# Mutating a nanobody against an HTH-type transcriptional regulator

The target is an HTH-type transcriptional regulator from Eubacteriales, possibly a single domain of it: MNNLKELRTERNLKQKDVALKVGITTSYYGMIESGTRVPSLAIAIKLSKCFGVSIEKIFLNTNTTRCCLKERS

The starting nanobody, numbered sequentially along its chain: QVQLVESGGGLVQAGGSLRLSCTASGRTEDIFEMAWFRQAPGKERDRVSAILIFSGSTWYHDSVKGRFTISRDNAKNTVYLQMNSLKPEDTAVYYCAALVLGSRTREGDYAYWGQGTQVTVSS

Modelled complex:
Amino acid sequence: MNNLKELRTERNLKQKDVALKVGITTSYYGMIESGTRVPSLAIAIKLSKCFGVSIEKIFLNTNTTRCCLKERS
Amino acid sequence: QVQLVESGGGLVQAGGSLRLSCTASGRTEDIFEMAWFRQAPGKERDRVSAILIFSGSTWYHDSVKGRFTISRDNAKNTVYLQMNSLKPEDTAVYYCAALVLGSRTREGDYAYWGQGTQVTVSS
């Protein structure tokens, strides 16, 4: 999972604001934030620069206590 | 696209050690992160440790810090979980999972999962 929602809301940004800064659609950013799409490395780096935090802070250093169960397909 | 196979589970006495392995095959070049999860009966599946493949950066749940070590061998497309000082509370099925660049997932979960390997720690 990721910390994008927390990072965005702490800065009082809307999804469209982040999407514009990174150069992607608001819909695609929303999918990345919710985790239904995993970004390319290039987009991950732009998100890191947008928020001023490491890729690890965004995509690794999360407290994920559960996941989608066995229905992955 | 990606298949994950875990191995190394088993029965061990408290205080003992086990090393789990997870080998990825298929389109492994796009794997962004690999993680170990565990699930005890009646409990949610919790993330135990994770590693970013491109940088080697690691993460550990507080309950395993200092006892478990995740590592990788990119040439073999394999990650390891070295589990030391095992406790009965570590008893669970351990699953390997992968985040793959550009993939679709349901609800932000890891896209690919292994079948799991049982770890049992006896008193």

All structures and binding changes described here are a computational model's predictions, not experimental observations.

Mutant 1. What happens when the binder's CDR3 takes S103→P, T105→G and G108→E?

Prediction: binding is much weaker, and the starting sequence remains the working design. Originally these residues make backbone hydrogen bonds to the target's V38, T36 and G35, respectively. The mutant has no reliable pose. Proline lacks an amide hydrogen, and exchanging glycines alters flexibility, so the backbone pairing may be disrupted.

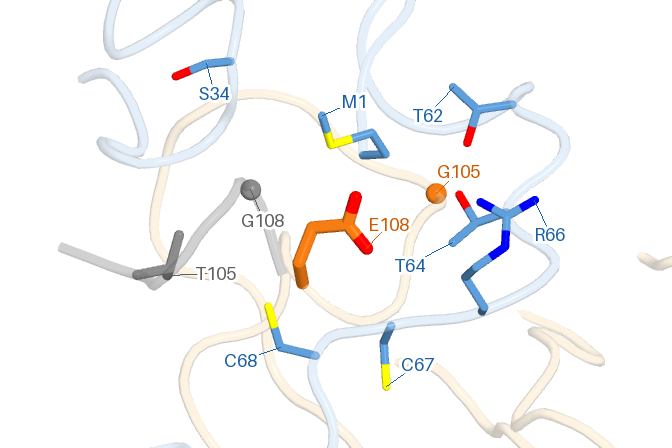
G108→E and T105→G overlaid on the earlier pose near target S34 and C67, with old side chains gray, new ones orange and target residues blue. In every panel, a dashed line is a polar contact in that particular model; only those that persist from model to model count as bonds in the text.

Mutant 2. How does the binder respond to A50→D in CDR2 and Y112→H in CDR3?

Prediction: it binds far more weakly. A50 only grazes the target's L60, and Y112 has no stable contact. The model cannot place the mutant with confidence. A charge beside leucine could be costly, as could disturbing the nanobody's own packing.

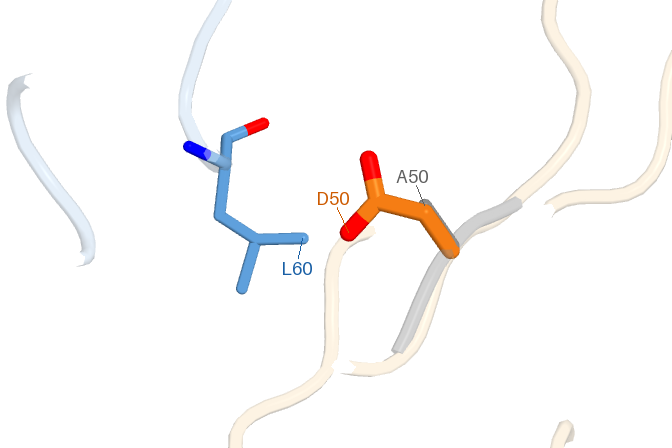
A50→D overlaid on the earlier pose, with target L60.

Mutant 3. Binder R104 packs against the target's R37, two positive charges side by side. What follows from R104→Q, A111→K and Y112→W?

Prediction: much weaker binding, with no dependable pose. Glutamine removes the like charge but may also give up useful packing. Neither A111 nor Y112 touches the target steadily, so any harm from those mutations may be indirect.

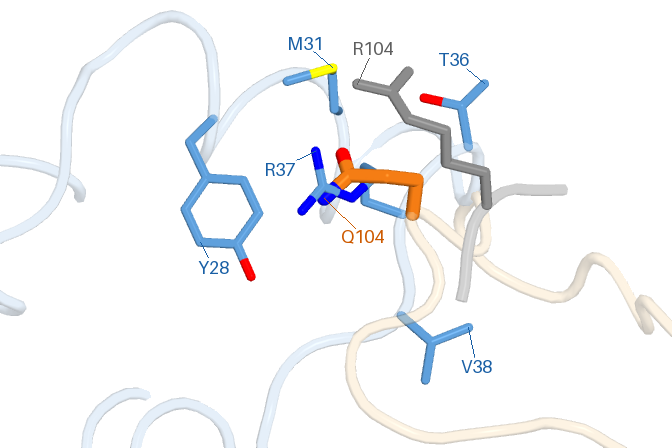
R104→Q overlaid on the earlier pose, with target T36, R37 and V38.

Mutant 4. Suppose CDR3 becomes more hydrophobic, through S103→V and T105→L?

Prediction: binding is weaker, and the mutations are dropped. The original residues hydrogen-bond to the backbone of target G35, T36 and V38, while the mutant's placement is uncertain. Nonpolar side chains may suit this polar stretch of backbone poorly.

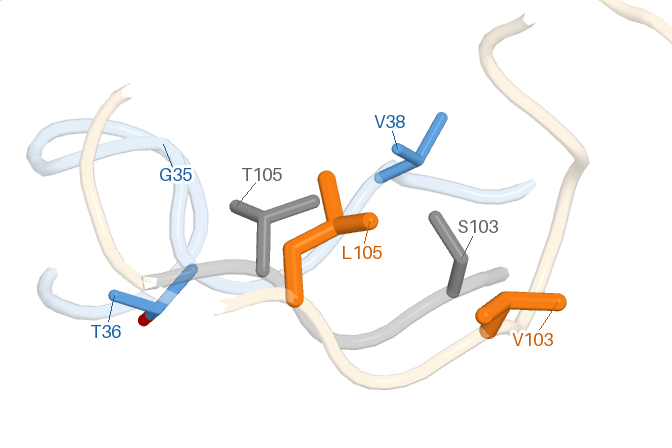
T105→L and S103→V, with target G35, T36 and V38.

Mutant 5. What do R106→T and A111→D do to the binder?

Prediction: they weaken binding greatly and leave the pose unresolved. R106 just brushes the target's E71, and A111 makes no lasting contact. The loop becomes more negative near an acidic residue, but such sparse contacts do not explain so large a loss.

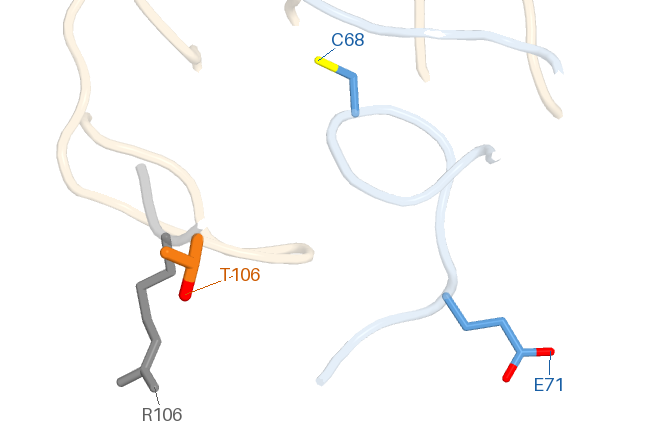
R106→T, with target C68 and E71.

Mutant 6. How does CDR3 fare with G102→L, R106→N and D109→V together?

Prediction: binding falls sharply. In the working design, G102 pairs its backbone with target V38, R106 lies at the edge of the interface, and D109 rests on target C67. No convincing complex emerges for the mutant. Leucine may be too bulky where the backbones meet, though it is not tested alone.

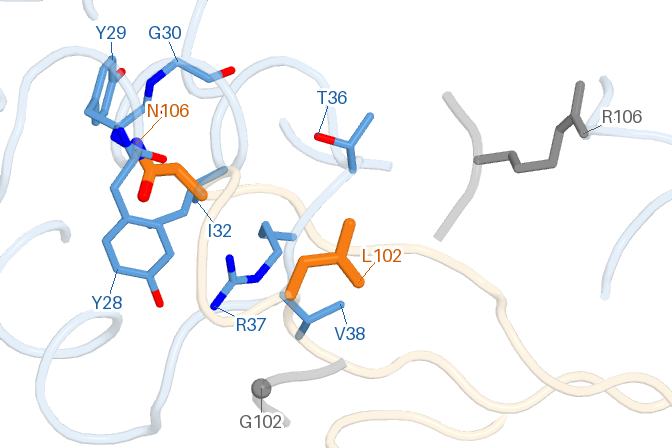
R106→N and G102→L overlaid on the earlier pose, with target Y28, R37 and V38.

Mutant 7. What about enlarging three binder side chains, with F54→W, L101→F and S103→N?

Prediction: binding is far weaker. Beforehand, F54 in CDR2 skims the target's I55, L101 lies against its S40 and L41, and S103 bonds to its V38 backbone. With no trustworthy pose afterward, crowding is a possible cause, but it cannot be pinned on one mutation.

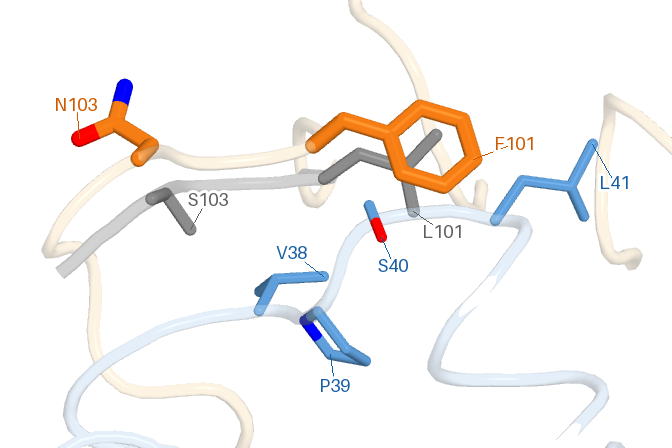
L101→F and S103→N, with target V38, P39, S40 and L41.

Mutant 8. Binder G102 and S103 both hydrogen-bond to the backbone of target V38. What is the effect of G102→L and S103→Y?

Prediction: a large loss of binding, and no settled pose. Backbone bonds do not require a particular side chain, but they do require close approach. Two large neighbors plausibly hold the chains apart.

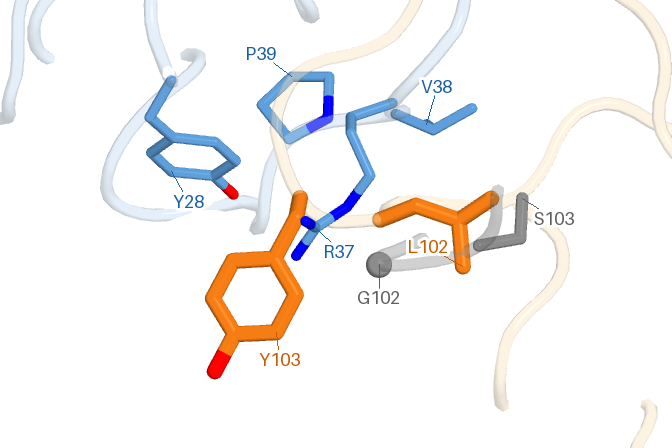
S103→Y and G102→L overlaid on the earlier pose, with target R37, V38 and P39.

Mutant 9. What comes of pairing L52→N in CDR2 with R106→T in CDR3?

Prediction: the mutant binds much more weakly and cannot be positioned reliably. Binder L52 sits against the target's E56 and L60, where asparagine would offer less hydrophobic surface. R106→T also appears in mutant 5, however, so it may share responsibility despite having little contact to lose.

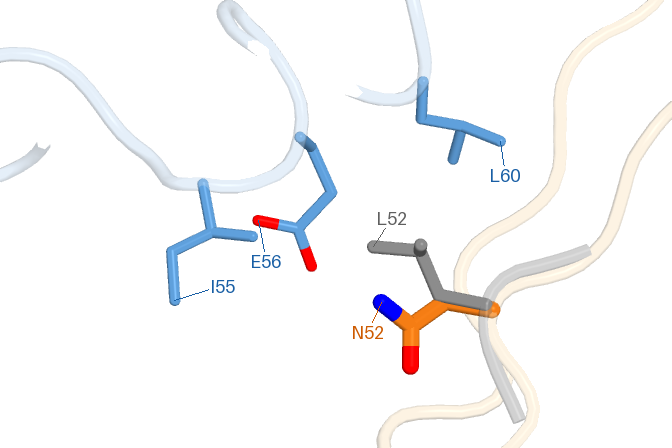
L52→N overlaid on the earlier pose, with target I55, E56 and L60.

Mutant 10. Where do G108→E and D109→K take the binder?

Prediction: to much weaker binding. G108 has a backbone bond to target G35, and D109 leans on target C67, but the mutant's contacts are uncertain. Two long, charged side chains may fit badly where CDR3 runs between these target loops.

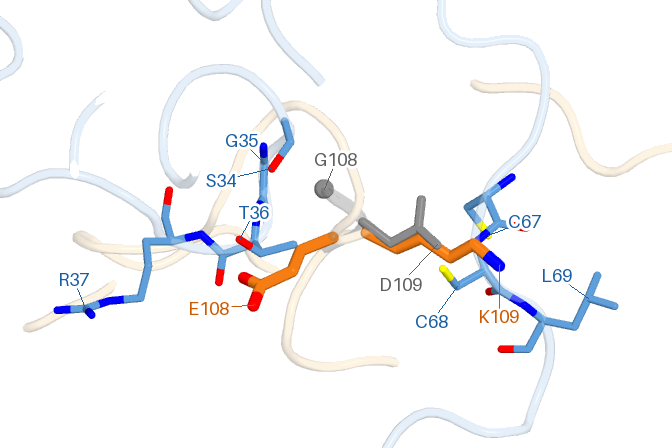
D109→K and G108→E overlaid on the earlier pose, with target G35, C67 and L69.

Mutant 11. What if CDR3 carries V100→L and D109→T?

Prediction: binding is stronger, and this mutant becomes the working design. L100, like the valine, hardly touches target V38. T109 packs against the target's L69, whereas the aspartate met C67, and binder G102 gains a backbone hydrogen bond to target P39. A small, uncharged polar residue may suit position 109 while the loop settles closer, but the two mutations are not separated.

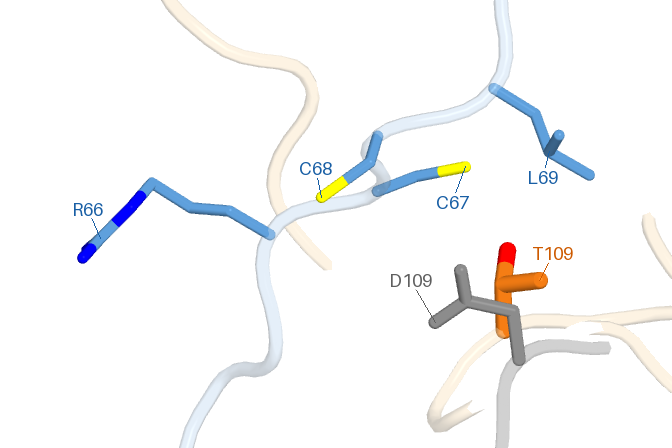
D109→T, with target R66, C67, C68 and L69.

Mutant 12. On this background, what results from I51→V and S57→T in CDR2, plus G108→R?

Prediction: far weaker binding, without a credible pose. Binder I51 is barely in reach of target L60, S57 hydrogen-bonds to target E56, and G108 lightly touches target M1, S34 and G35. The CDR2 mutations are conservative, so arginine's bulk is a natural suspect, although threonine could also misalign the bond to E56.

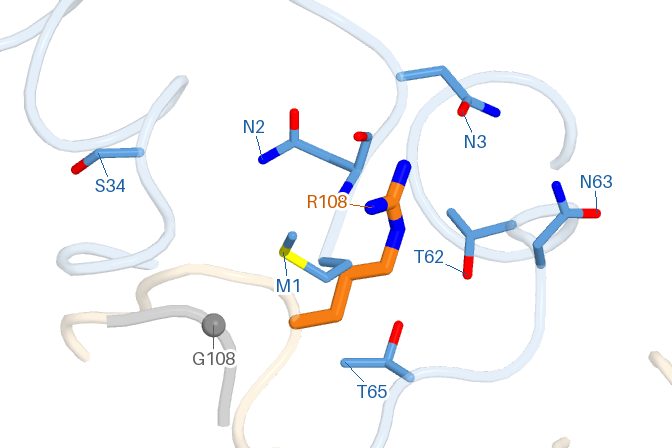
G108→R overlaid on the earlier pose, with target M1, S34 and T62.

Mutant 13. How do three consecutive CDR3 mutations, L101→F, G102→S and S103→G, play out?

Prediction: they strengthen binding, and all three join the working design. F101 packs on target S40 and L41, as leucine did. S102 keeps the backbone bonds to target V38 and P39 and adds one from its backbone to R37, while G103 retains its bond to V38. Binder T105 gains packing on target G35 and another bond to T36, and T109 now meets target C67.

Mutant 7 also contains L101→F, so its outcome depends on the accompanying residues. Keeping 102 and 103 small may be what allows the close fit here.

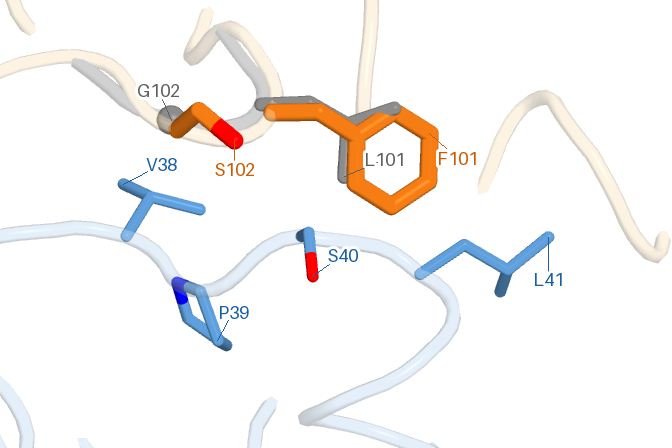
L101→F and G102→S, with target V38, P39, S40 and L41.

Mutant 14. What happens when one binder side chain grows and another shrinks, with L52→Y and F101→A?

Prediction: binding is much weaker, and the pose is in doubt. L52 had nestled against target I55, E56 and L60, and F101 against S40 and L41. Tyrosine may overfill the first site, while alanine would leave the second largely uncovered.

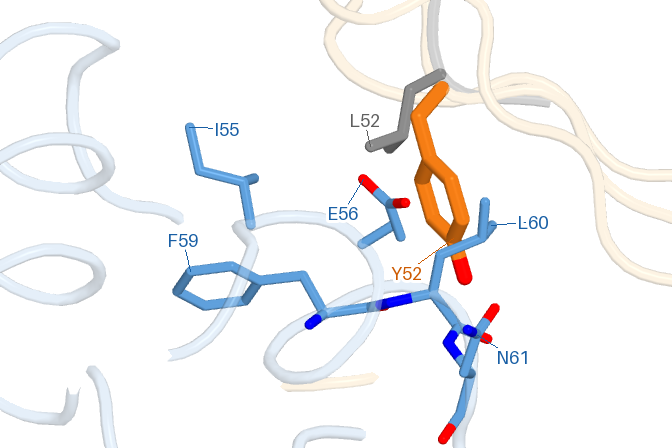
L52→Y overlaid on the earlier pose, with target I55, E56 and L60.

Mutant 15. What does the combination A50→V, F54→D and L100→W do?

Prediction: it weakens binding markedly, leaving no firm placement. Binder F54 by now packs against target L41 and I55, a hydrophobic patch ill suited to aspartate. A50 and L100 make only glancing contact with target L60 and V38, yet enlarging them could strain the binder itself.

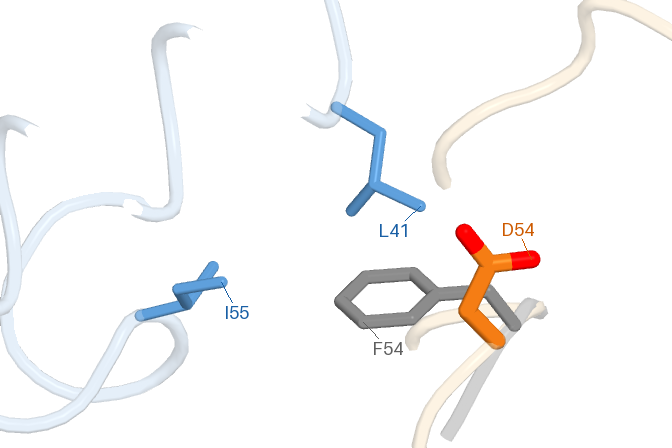
F54→D overlaid on the earlier pose, with target L41 and I55.

Mutant 16. What do two glutamines bring, E33→Q in CDR1 and T105→Q in CDR3?

Prediction: stronger binding, so both are carried forward. Q33 still packs on target L60 and adds a hydrogen bond to the backbone of F59. Its amide can donate to a carbonyl, which charged glutamate cannot, and this may contribute to the gain.

Q105 keeps bonds to the backbone of target G35 and T36, but loses threonine's packing there and one bond to T36. Elsewhere, binder E107 gains contact with target S34, while binder D46 and T109 lose their packing on target R66 and C67. Neither glutamine is tested alone.

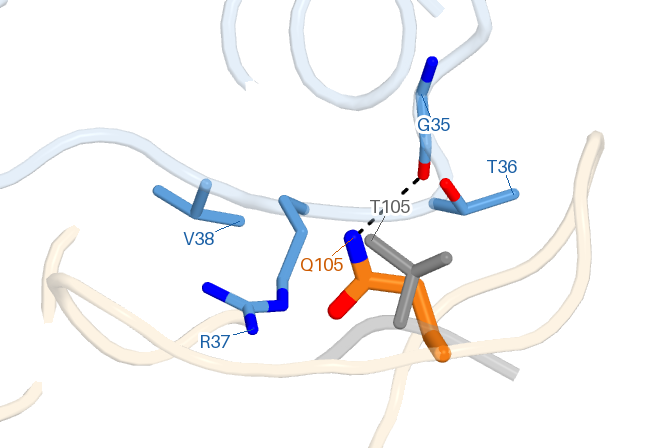
T105→Q, with target G35, T36, R37 and V38.

Mutant 17. How does the loop respond to G103→E, R104→Y and E107→K?

Prediction: binding drops steeply, and the model finds no clear pose. Binder G103 had paired with target V38, R104 had lain against R37, and E107 against S34. Glutamate might seem a partner for R37, but it may crowd the backbone pairing. As in mutant 3, relieving the like charges does not rescue the combination.

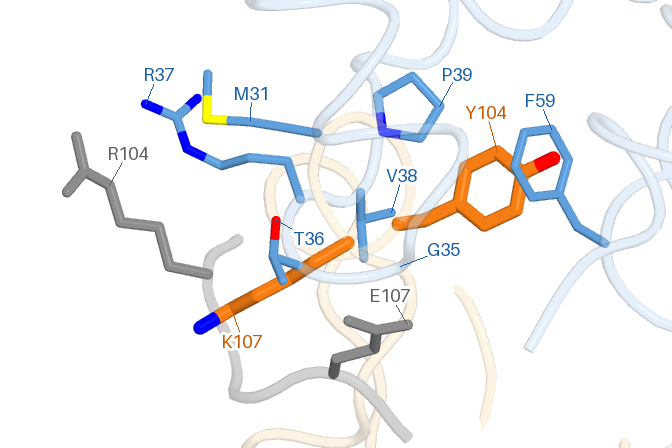
R104→Y and E107→K overlaid on the earlier pose, with target T36, R37 and V38.

Mutant 18. What is the outcome of F101→V, S102→V and Q105→N?

Prediction: much weaker binding, with the new contacts undetermined. Valine at 101 offers less surface to target S40 and L41, and its branching at 102 could hinder the bonds to target V38 and P39. Asparagine keeps the amide at 105 but may present it in the wrong place for target G35.

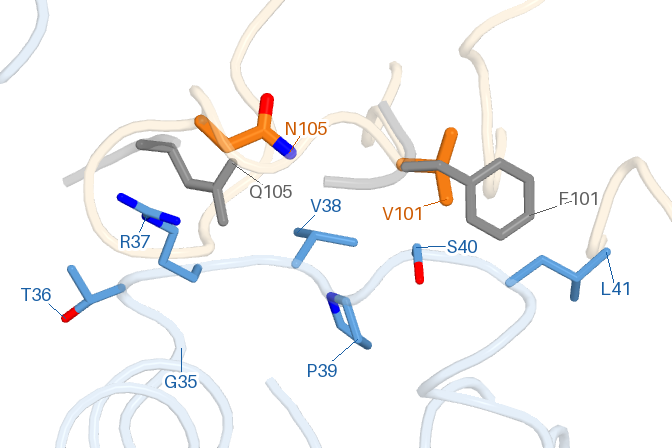
F101→V and Q105→N, with target G35, T36, S40 and L41.

Mutant 19. What follows when the binder takes L99→M, E107→D and T109→K?

Prediction: binding is far weaker, and the working design is unchanged. L99 packs on target V38, E107 on S34, and T109 just reaches C67. The mutant lacks a reliable pose. Lysine at 109 also features in mutant 10 and may be too long, but the other two mutations could each loosen the packing.

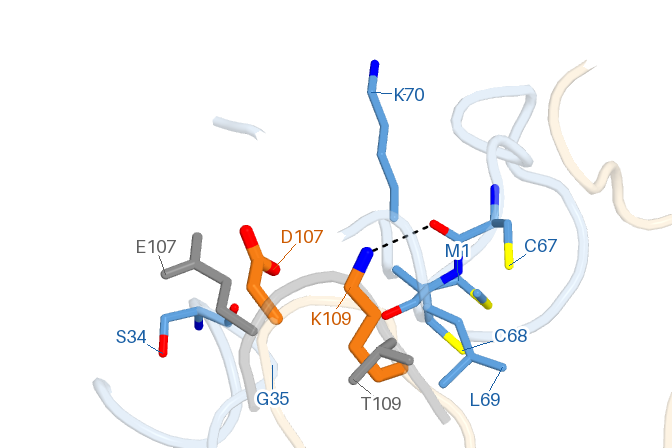
T109→K and E107→D, with target S34, C67 and L69.

The best design overall is mutant 16, carrying E33→Q, V100→L, L101→F, G102→S, S103→G, T105→Q and D109→T. Its predicted binding is much stronger than the start's, and its interface is modelled with confidence.

Its sequence is: QVQLVESGGGLVQAGGSLRLSCTASGRTEDIFQMAWFRQAPGKERDRVSAILIFSGSTWYHDSVKGRFTISRDNAKNTVYLQMNSLKPEDTAVYYCAALLFSGRQREGTYAYWGQGTQVTVSS

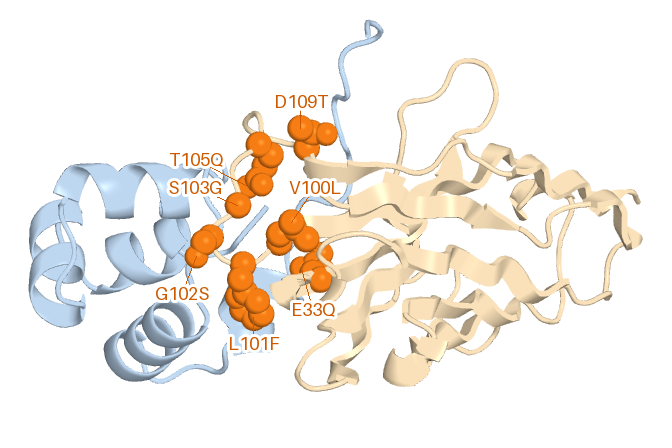
The whole final complex, with the target pale blue, the binder pale orange and side chains that differ from the start as orange spheres.

What, then, does this target want from a binder? The predictions favor close backbone pairing between CDR3 and the target's G35 to P39 loop. That goes with serine or glycine at binder positions 102 and 103, and glutamine or threonine at 105 to hydrogen-bond with target G35.

They also favor hydrophobic cover: binder L99 on target V38, F101 on S40 and L41, F32 and F54 around I55, and L52 and W59 on L60. Polar groups complete this face, with binder Q33 bonding to the backbone of target F59, and S55 and S57 to target E56. The framework, never mutated here, holds the target's tail: binder E44 forms a salt bridge with R66, R45 bonds to C67, and D46 and R47 bond to T65.

The predictions disfavor combinations that put bulk at binder positions 102, 103 or 108, lysine at 109, a small residue at 101, or charge against the hydrophobic patch. Those replacing L52, R104 or R106 also fare poorly. Because every mutant carries several mutations, these are preferences inferred from combinations, not effects established for single residues.